# Design review: an antibody Fv against a Leptospira HicB-like antitoxin

The starting design was an antibody Fv, modelled with CDR-H3 running along a strand of its target, a HicB-like antitoxin domain-containing protein from Leptospira. All structures and binding outcomes here were computed, not measured.

Target sequence: MKYTVEIVKTNTGFSAHVPDLPGVFTVGDSVKEVETFIQEAIQLHLQGYEEDGLPTPDSKTDVIWIEV

Starting design: VH: QVQLLESGGKLVKPGGSLRLSCAASGFTFSNYNMIWIRQAPGKGLEWISYISEDGDTIIYADSLMGRFTISRDNAKNSLYLQMNSLRTEDTAVYYCARKFVYYTPHIVVIGPLSHWGQGTLVTVSS VL: DIVMTQSPLSLPVTPGEPASISCRSSQSPLLFSGFGDFEWYLQKPGQSPQLLIYLASYRRSGVPDRFSGSGSGTDFTLKISRVEAEDAGVYYCMQRNVYIETFGGGTKVEIK

Computed backbone of the complex, before any changes:
């Protein structure tokens, strides 16, 4: 299963969050670092929902490129 | 099946003390953070305290400063709230709930608050 | 710190009619955005609160599809498309961060 990740440059590095998993957030010093952390964070989120017996969110967010 | 059962609520006089318990079953208690939430009669819900899974992080609502102590015994699957210097405004139903949080300098994961106890009534009255 | 403002405070509803409850947070969660566990609870008379909606828009198993949640950032809405007698009670919104759950003041839904 795939989730869209949004990565944002911040004053002190980078942050990442997952639009379809609002409870997931990471920070790091590089894009590569936050990619690793967000993958782990997604797994922890999905595990917590499974343990609570709650349905996992669908991956509904797509990415498009618009040339201007 | 996840179960949380509060006990120990009773009538006490102002200035008195009371210890509440929350018995957990149906899950690995030591993997979960725990919270206390209260509700005064006819009023809304108020978060009052948090304790991490290992007991190392403890947070209280500002209004409770110094009067209440949260604790846990992971060997007994139990959460506690020691209440001292009780006041009439502490009259409420007290709920425990479990909370999954994974928090490091790099990662924040906040899980759902889907499991609450049934509550225990504390009445503080002359 | 965070204030959750819920409106209306009281909502008398005729059975079969829609209902809408709004909740506004005074600020987004500290770390990134208004995304976090934004939840709706129903407390029926004499019962503990029960989770209806989590992640702003997802229904807990067993919650009827007449309940729907929406919103993001600081503004969130719970809608009931056709209110039934069993929907009576007090509805609470909730936003949490790492340590603290902040509840709205509640909306009492009464069936006329």
């Amino acid at each position: 299963m795939k989730y869209t990740v949004e990565i944002v440059k911040t004053n002190t590095g980078f942050s990442a969050h997952v639009p379809d998993l609002p409870g997931v957030f990471t920070v790091g010093d590089s894009v590569k670092e936050v990619e690793t952390f967000i993958q782990e964070a997604i797994q922890l989120h999905l595990q917590g929902y499974e343990e609570d017996g709650l349905p996992t969110p669908d991956s509904k967010t797509d990415v498009i490129w618009i040339e201007v | 099946q996840v179960q949380l059962l509060e006990s120990g609520g009773k009538l006490v006089k102002p200035g008195g003390s009371l210890r509440l318990s929350c018995a957990a079953s149906g899950f690995t208690f030591s993997n979960y953070n725990m919270i206390w939430i209260r509700q005064a009669p006819g009023k809304g819900l108020e978060w009052i305290s948090y304790i991490s899974e290992d007991g190392d992080t403890i947070i209280y609502a500002d209004s409770l400063m110094g009067r209440f102590t949260i604790s846990r015994d992971n060997a007994k699957n139990s959460l506690y709230l020691q209440m001292n210097s009780l006041r009439t405004e502490d009259t409420a139903v007290y709920y425990c709930a479990r909370k999954f949080v994974y928090y490091t300098p790099h990662i924040v994961v906040i899980g759902p608050l889907s499991h609450w106890g049934q509550g225990t009534l504390v009445t503080v009255s002359s | 710190d965070i204030v959750m403002t819920q409106s209306p405070l009281s909502l008398p509803v005729t059975p079969g009619e829609p209902a809408s409850i709004s909740c506004r947070s005074s600020q987004s969660p500290l770390l990134f955005s208004g995304f976090g566990d934004f939840e709706w609870y129903l407390q029926k008379p004499g019962q503990s609160p029960q989770l209806l909606i989590y992640l702003a828009s997802y229904r807990r198993s067993g919650v009827p599809d007449r309940f729907s949640g929406s919103g993001s950032g600081t503004d969130f809405t719970l809608k009931i498309s056709r209110v039934e007698a069993e929907d009576a009670g007090v509805y609470y919104c909730m936003q949490r961060n790492v340590y603290i759950e902040t509840f709205g003041g509640g909306t009492k839904v009464e069936i006329k």

Binder residues carry H: (heavy) or L: (light), and unprefixed residues belong to the target. Numbering is sequential along each chain.

H:His106, H:Val108 and H:Ile110 formed backbone hydrogen bonds with Val27, Phe25 and Gly23, while H:Ile107 and H:Val109 rested against a target helix. Further along that helix, H:Arg98 formed a salt bridge with Asp52. The light chain covered His17, Pro22 and Phe25. Below, the parent sequence means the best design at that point.

## Design 1

One would expect the H:V108I + H:V109T + H:G111F variant to bind more weakly than the parent sequence. H:Ile108 kept its backbone bond and added packing on Phe25, while H:Phe111 reached His45, Gly48 and Tyr49. H:Thr109 kept Ala41 but traded Leu44 and His45 for Val24. A hydroxyl in this largely nonpolar site may have outweighed the added packing.

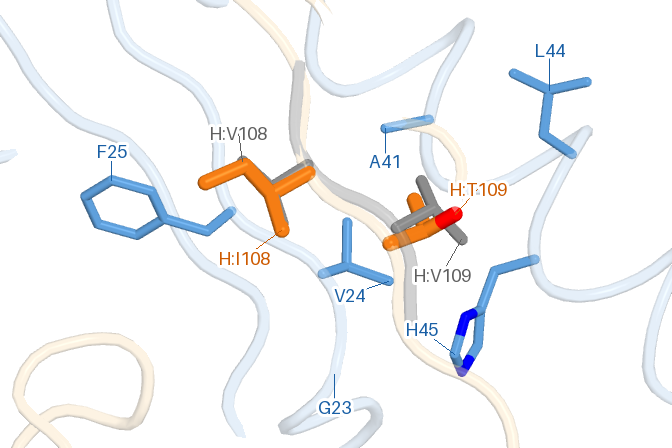
H:V109T and H:V108I are shown near Phe25, Ala41, Leu44 and His45, with old side chains gray, new ones orange and target residues blue. Only one of the repeated predictions is pictured each time, with dashes for its possible hydrogen bonds; a bond that most other predictions lack is treated as absent in the text.

## Design 2

L:F32H on the binder sent predicted binding up relative to the parent sequence. Phenylalanine had touched His17 and Phe25, whereas histidine touched only Phe25. Elsewhere, L:Leu55 gained His45 and L:Leu31 lost Phe25. These contacts did not clearly explain the improvement. The edit was carried forward.

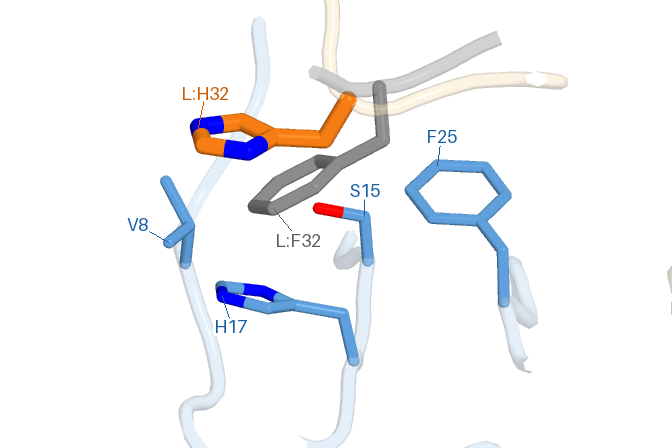
L:F32H is shown beside target His17 and Phe25.

## Design 3

Under H:E53Q + H:D54S + H:D56S + L:S33D, the computed affinity moved downward. The heavy-chain positions had no stable target contact before or after. L:Ser33 had lain against Phe25, and aspartate lost that contact, perhaps because a carboxylate favors water over an aromatic face. Removing the heavy-chain charges could also have mattered.

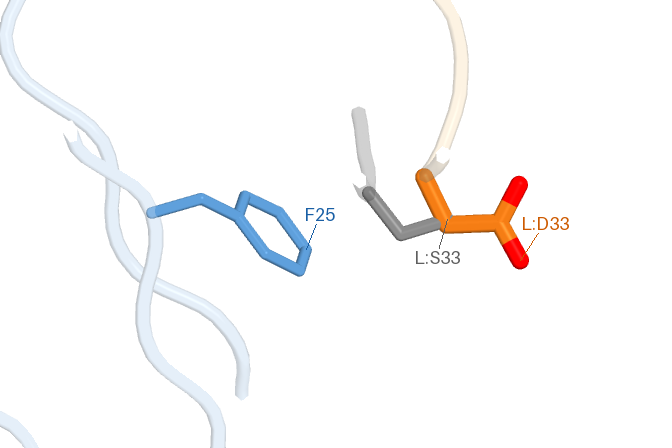
L:S33D is shown beside target Phe25.

## Design 4

With H:S114D + L:F35Y + L:G36S, the binder's modelled hold on the target tightened. L:Tyr35 settled against Pro22 and Gly23, which phenylalanine had only grazed. H:Asp114 lost serine's hydrogen bond to Asp52, and L:Ser36 made no lasting contact.

The pose shifted, bringing H:Thr28 to Glu51 and taking away the packing of H:Pro112. Aromatic rings often sit well on proline, but the rearrangement could equally have supplied the gain. All three edits were kept.

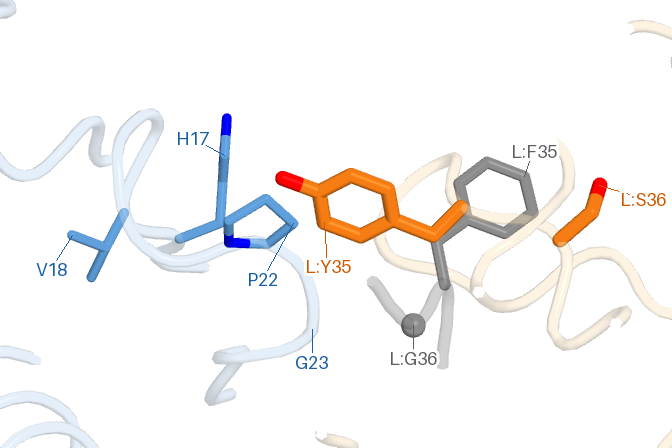
L:F35Y and L:G36S are shown near target His17, Pro22 and Gly23.

## Design 5

The H:T28Y + H:I110R + L:L55F variant was expected to bind far more weakly than the parent sequence. Previously, H:Thr28 had hydrogen-bonded to Glu51, H:Ile110 had paired with the Gly23 backbone, and L:Leu55 had touched Pro22. The variant could not be placed reliably, so disruption by extra bulk or charge remained a guess.

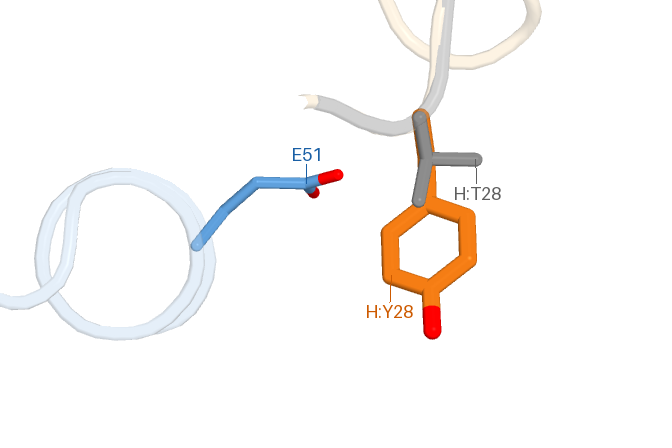
H:T28Y is shown near target Glu51, with the variant superimposed on the earlier pose.

## Design 6

H:I110K + H:L113N + L:Y35W brought predicted binding far below that of the parent sequence. H:Lys110 kept the Gly23 backbone bond, and L:Trp35 added His17 to its Pro22 and Gly23 contacts. H:Asn113 exchanged leucine's packing on Gly48 and Tyr49 for a hydrogen bond to Asp52. Stripping water from the new polar side chains may have cost more than the contacts returned.

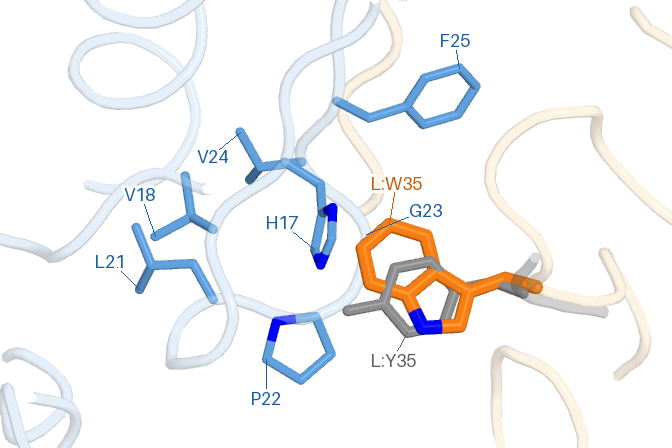
L:Y35W is shown with target His17, Pro22, Gly23 and Phe25.

## Design 7

Under H:T28H + H:H106W + L:H32Y + L:Y35M, predicted affinity stayed about level. H:His28 still bonded to Glu51 and L:Tyr32 still met Phe25, while L:Met35 moved from Pro22 and Gly23 to His17 and Phe25. H:Trp106 lost histidine's side-chain bond to Val27 but preserved the backbone pairing and Phe37 contact. The edits were either tolerated or offset one another, and none was adopted.

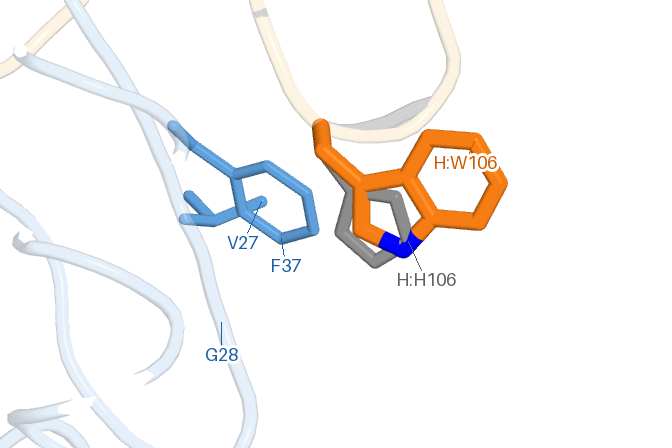
H:H106W is shown with target Val27, Gly28 and Phe37.

## Design 8

With H:N31R + H:N33D + H:V108F + L:G34L, the predicted grip on the target strengthened. H:Arg31 turned a hydrogen bond with Glu51 into a salt bridge. H:Phe108 added packing on Phe25 to its backbone bond, and L:Leu34 reached His17 and Phe25 where glycine had made no stable contact. H:Asp33, like asparagine, stayed off the target.

Charge pairing and fuller burial of Phe25 plausibly both helped, although H:Phe100 and H:Leu113 lost their packing. This design became the parent sequence.

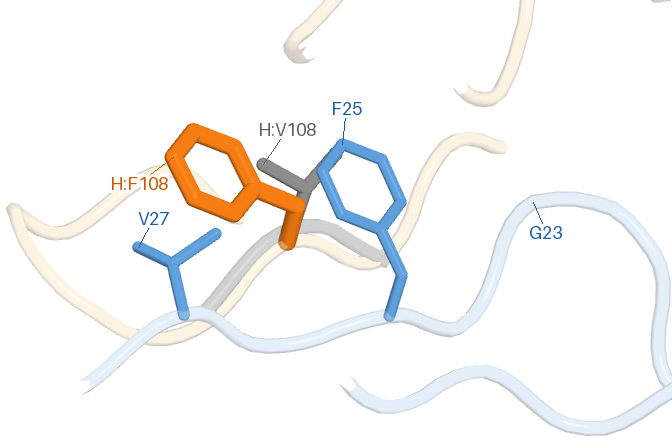
H:V108F is shown with target Gly23, Phe25 and Val27.

## Design 9

One would expect H:F27L + H:Y103K + H:G111T + L:Y99F to bind more tightly than the parent sequence. H:Leu27 remained at the fringe near Glu51 and Asp52, H:Thr111 just brushed His45, and the other two positions never engaged the target steadily. Neighboring H:Thr28 gained packing on Glu51, but the contacts offered little explanation. All four edits went forward.

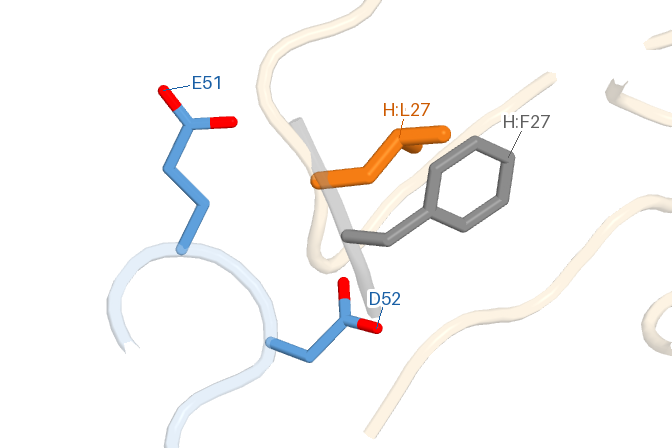
H:F27L is shown near target Glu51 and Asp52.

## Design 10

H:R31N + H:I110K + L:Y58L drove computed binding sharply down from the parent sequence. H:Arg31 had bonded to Gln47 and the Leu44 backbone besides pairing with Glu51, and asparagine retained only a Gln47 hydrogen bond. H:Lys110 and L:Leu58 preserved their respective contacts with Gly23 and Pro22. The lost arginine network was one suspect, and the lysine, shared with design 6, was another.

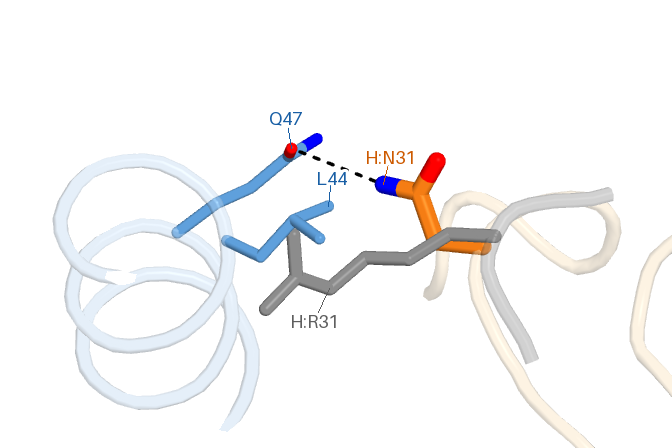
H:R31N is shown near target Leu44 and Gln47, with the old binder superimposed on the new pose.

## Design 11

Under H:L27F + H:R31Y + H:Y32F + L:L31F, modelled affinity fell steeply. H:Tyr31 still reached Gln47 and Glu51 but could not form a salt bridge. H:Phe32 lost tyrosine's faint helix contacts, H:Phe27 stayed peripheral, and L:Phe31 remained on Phe25. The result suggested that packing could not replace positive charge beside Glu51, though that edit was not tested alone.

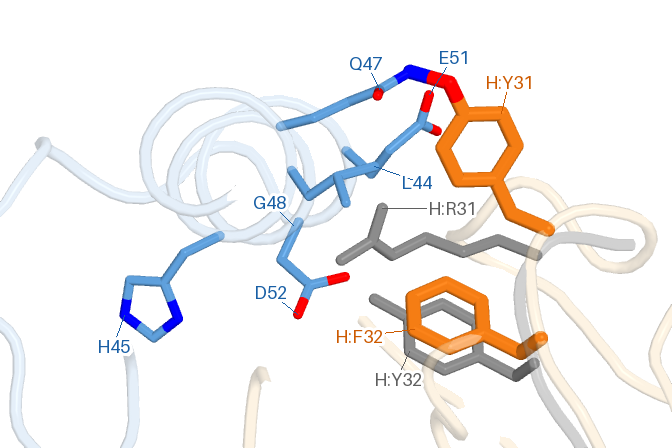
H:R31Y and H:Y32F are shown with target Leu44, Gln47, Glu51 and Asp52.

## Design 12

With H:Y32H + H:Y102I + H:P105F + H:V109L, the binder's predicted hold loosened. H:Ile102 lost tyrosine's contact with Leu44. H:Leu109 kept Ala41 but exchanged His45 for Val24 and Leu44, while H:His32 and H:Phe105 remained marginal. Isoleucine may have lacked the reach of tyrosine, or leucine may have fitted less well than valine between strand and helix.

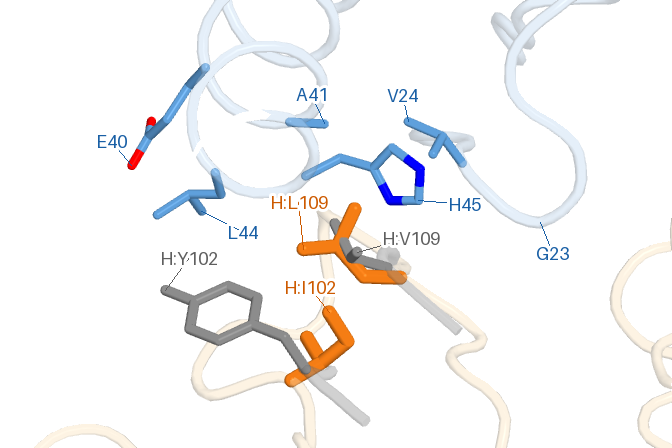
H:V109L and H:Y102I are shown with target Val24, Ala41, Leu44 and His45.

## Design 13

The H:I107L + H:T111I + L:L55P + L:Y58R variant was expected to bind much more weakly than the parent sequence. H:Leu107 swapped Phe37 for Thr26, and H:Ile111 still only skimmed His45. Both light-chain positions left Pro22, with L:Arg58 moving to His17, and the salt bridge from H:Arg98 to Asp52 disappeared. New hydrogen bonds from H:Thr28 apparently could not offset such widespread losses.

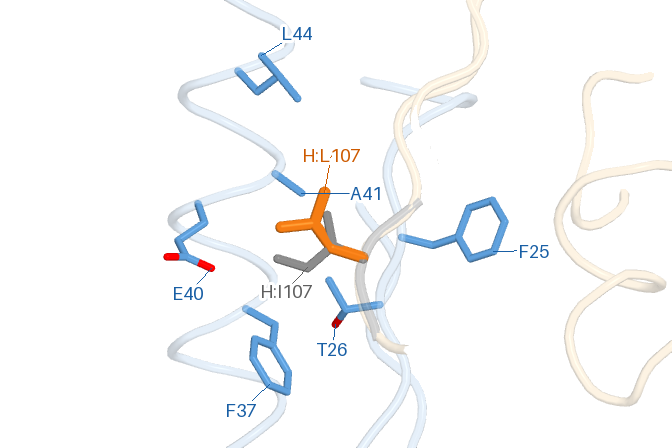
H:I107L is shown with target Thr26, Phe37, Glu40 and Ala41.

## Design 14

H:G26N + H:Y102V + H:F108H + L:L55V left predicted binding far lower than in the parent sequence. H:Asn26 stayed peripheral, H:Val102 still met Leu44, and H:His108 retained both bonding and packing with Phe25. However, L:Val55 lost Pro22, the pose shifted, and H:Ile107 came off Phe37. A shorter side chain at Pro22 or a more polar ring beside Phe25 may have unsettled the fit.

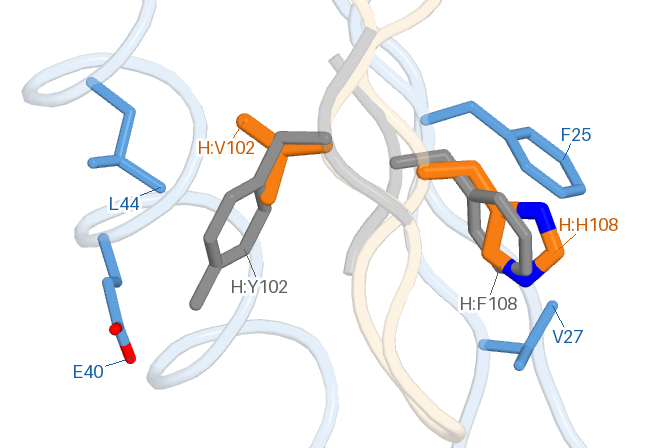
H:F108H and H:Y102V are shown with target Phe25, Val27, Glu40 and Leu44.

## Design 15

Under H:R31K + H:F100L + H:V109A + L:L55S, computed affinity dropped greatly. In the parent sequence, H:Arg31 had paired with Glu51, H:Val109 had contacted Ala41 and His45, and L:Leu55 had covered Pro22, while H:Phe100 had no stable partner. No trustworthy pose emerged, so lost packing from the smaller alanine and serine was only a plausible cause.

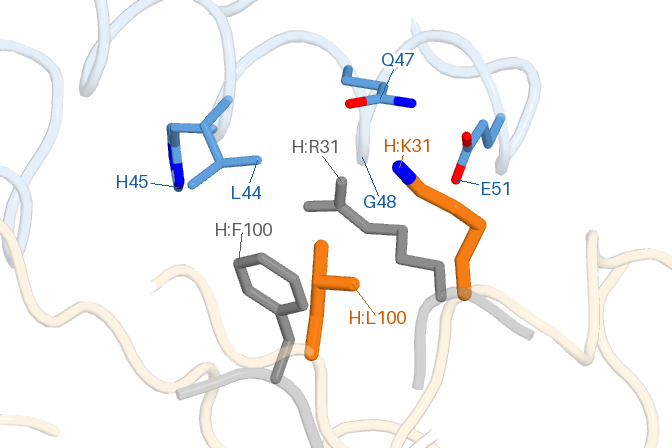
H:R31K and H:F100L are shown near target Leu44, His45, Gln47 and Glu51, with the variant superimposed on the earlier pose.

## The overall best design

Design 9 was the best, with far stronger predicted binding than the start and a confidently modelled interface. It combined its own edits with those of designs 2, 4 and 8.

Final sequence: VH: QVQLLESGGKLVKPGGSLRLSCAASGLTFSRYDMIWIRQAPGKGLEWISYISEDGDTIIYADSLMGRFTISRDNAKNSLYLQMNSLRTEDTAVYYCARKFVYKTPHIFVITPLDHWGQGTLVTVSS VL: DIVMTQSPLSLPVTPGEPASISCRSSQSPLLHSLYSDFEWYLQKPGQSPQLLIYLASYRRSGVPDRFSGSGSGTDFTLKISRVEAEDAGVYYCMQRNVFIETFGGGTKVEIK

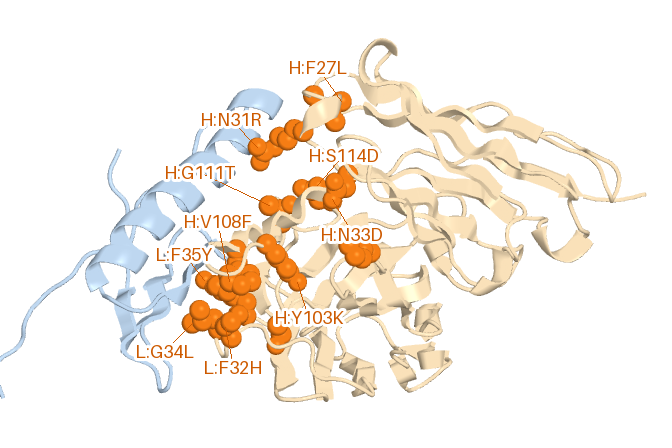
The final complex is shown with the target pale blue, the binder pale orange and side chains that differ from the start as orange spheres.

## What this target wants

The predictions favored a CDR-H3 whose backbone paired with Val27, Phe25 and Gly23 through H:His106, H:Phe108 and H:Ile110. Between these, the branched, nonpolar H:Ile107 and H:Val109 fitted the helix around Phe37, Ala41 and His45, while H:Tyr102 covered Leu44. At the acidic end of the helix, the favored partners were arginines: H:Arg31 for Glu51 and H:Arg98 for Asp52.

The predictions also favored surrounding Phe25 with rings and aliphatic side chains (H:Phe108, L:Leu31, L:His32 and L:Leu34) and covering Pro22 with L:Tyr35, L:Leu55 and L:Tyr58.

They argued against positive charge in place of H:Ile110, and against replacing H:Arg31, H:Tyr102, H:Val109 or L:Leu55, since every design that did so was predicted to bind more weakly. Only L:F32H was tested alone, so the other preferences remained inferences from grouped edits.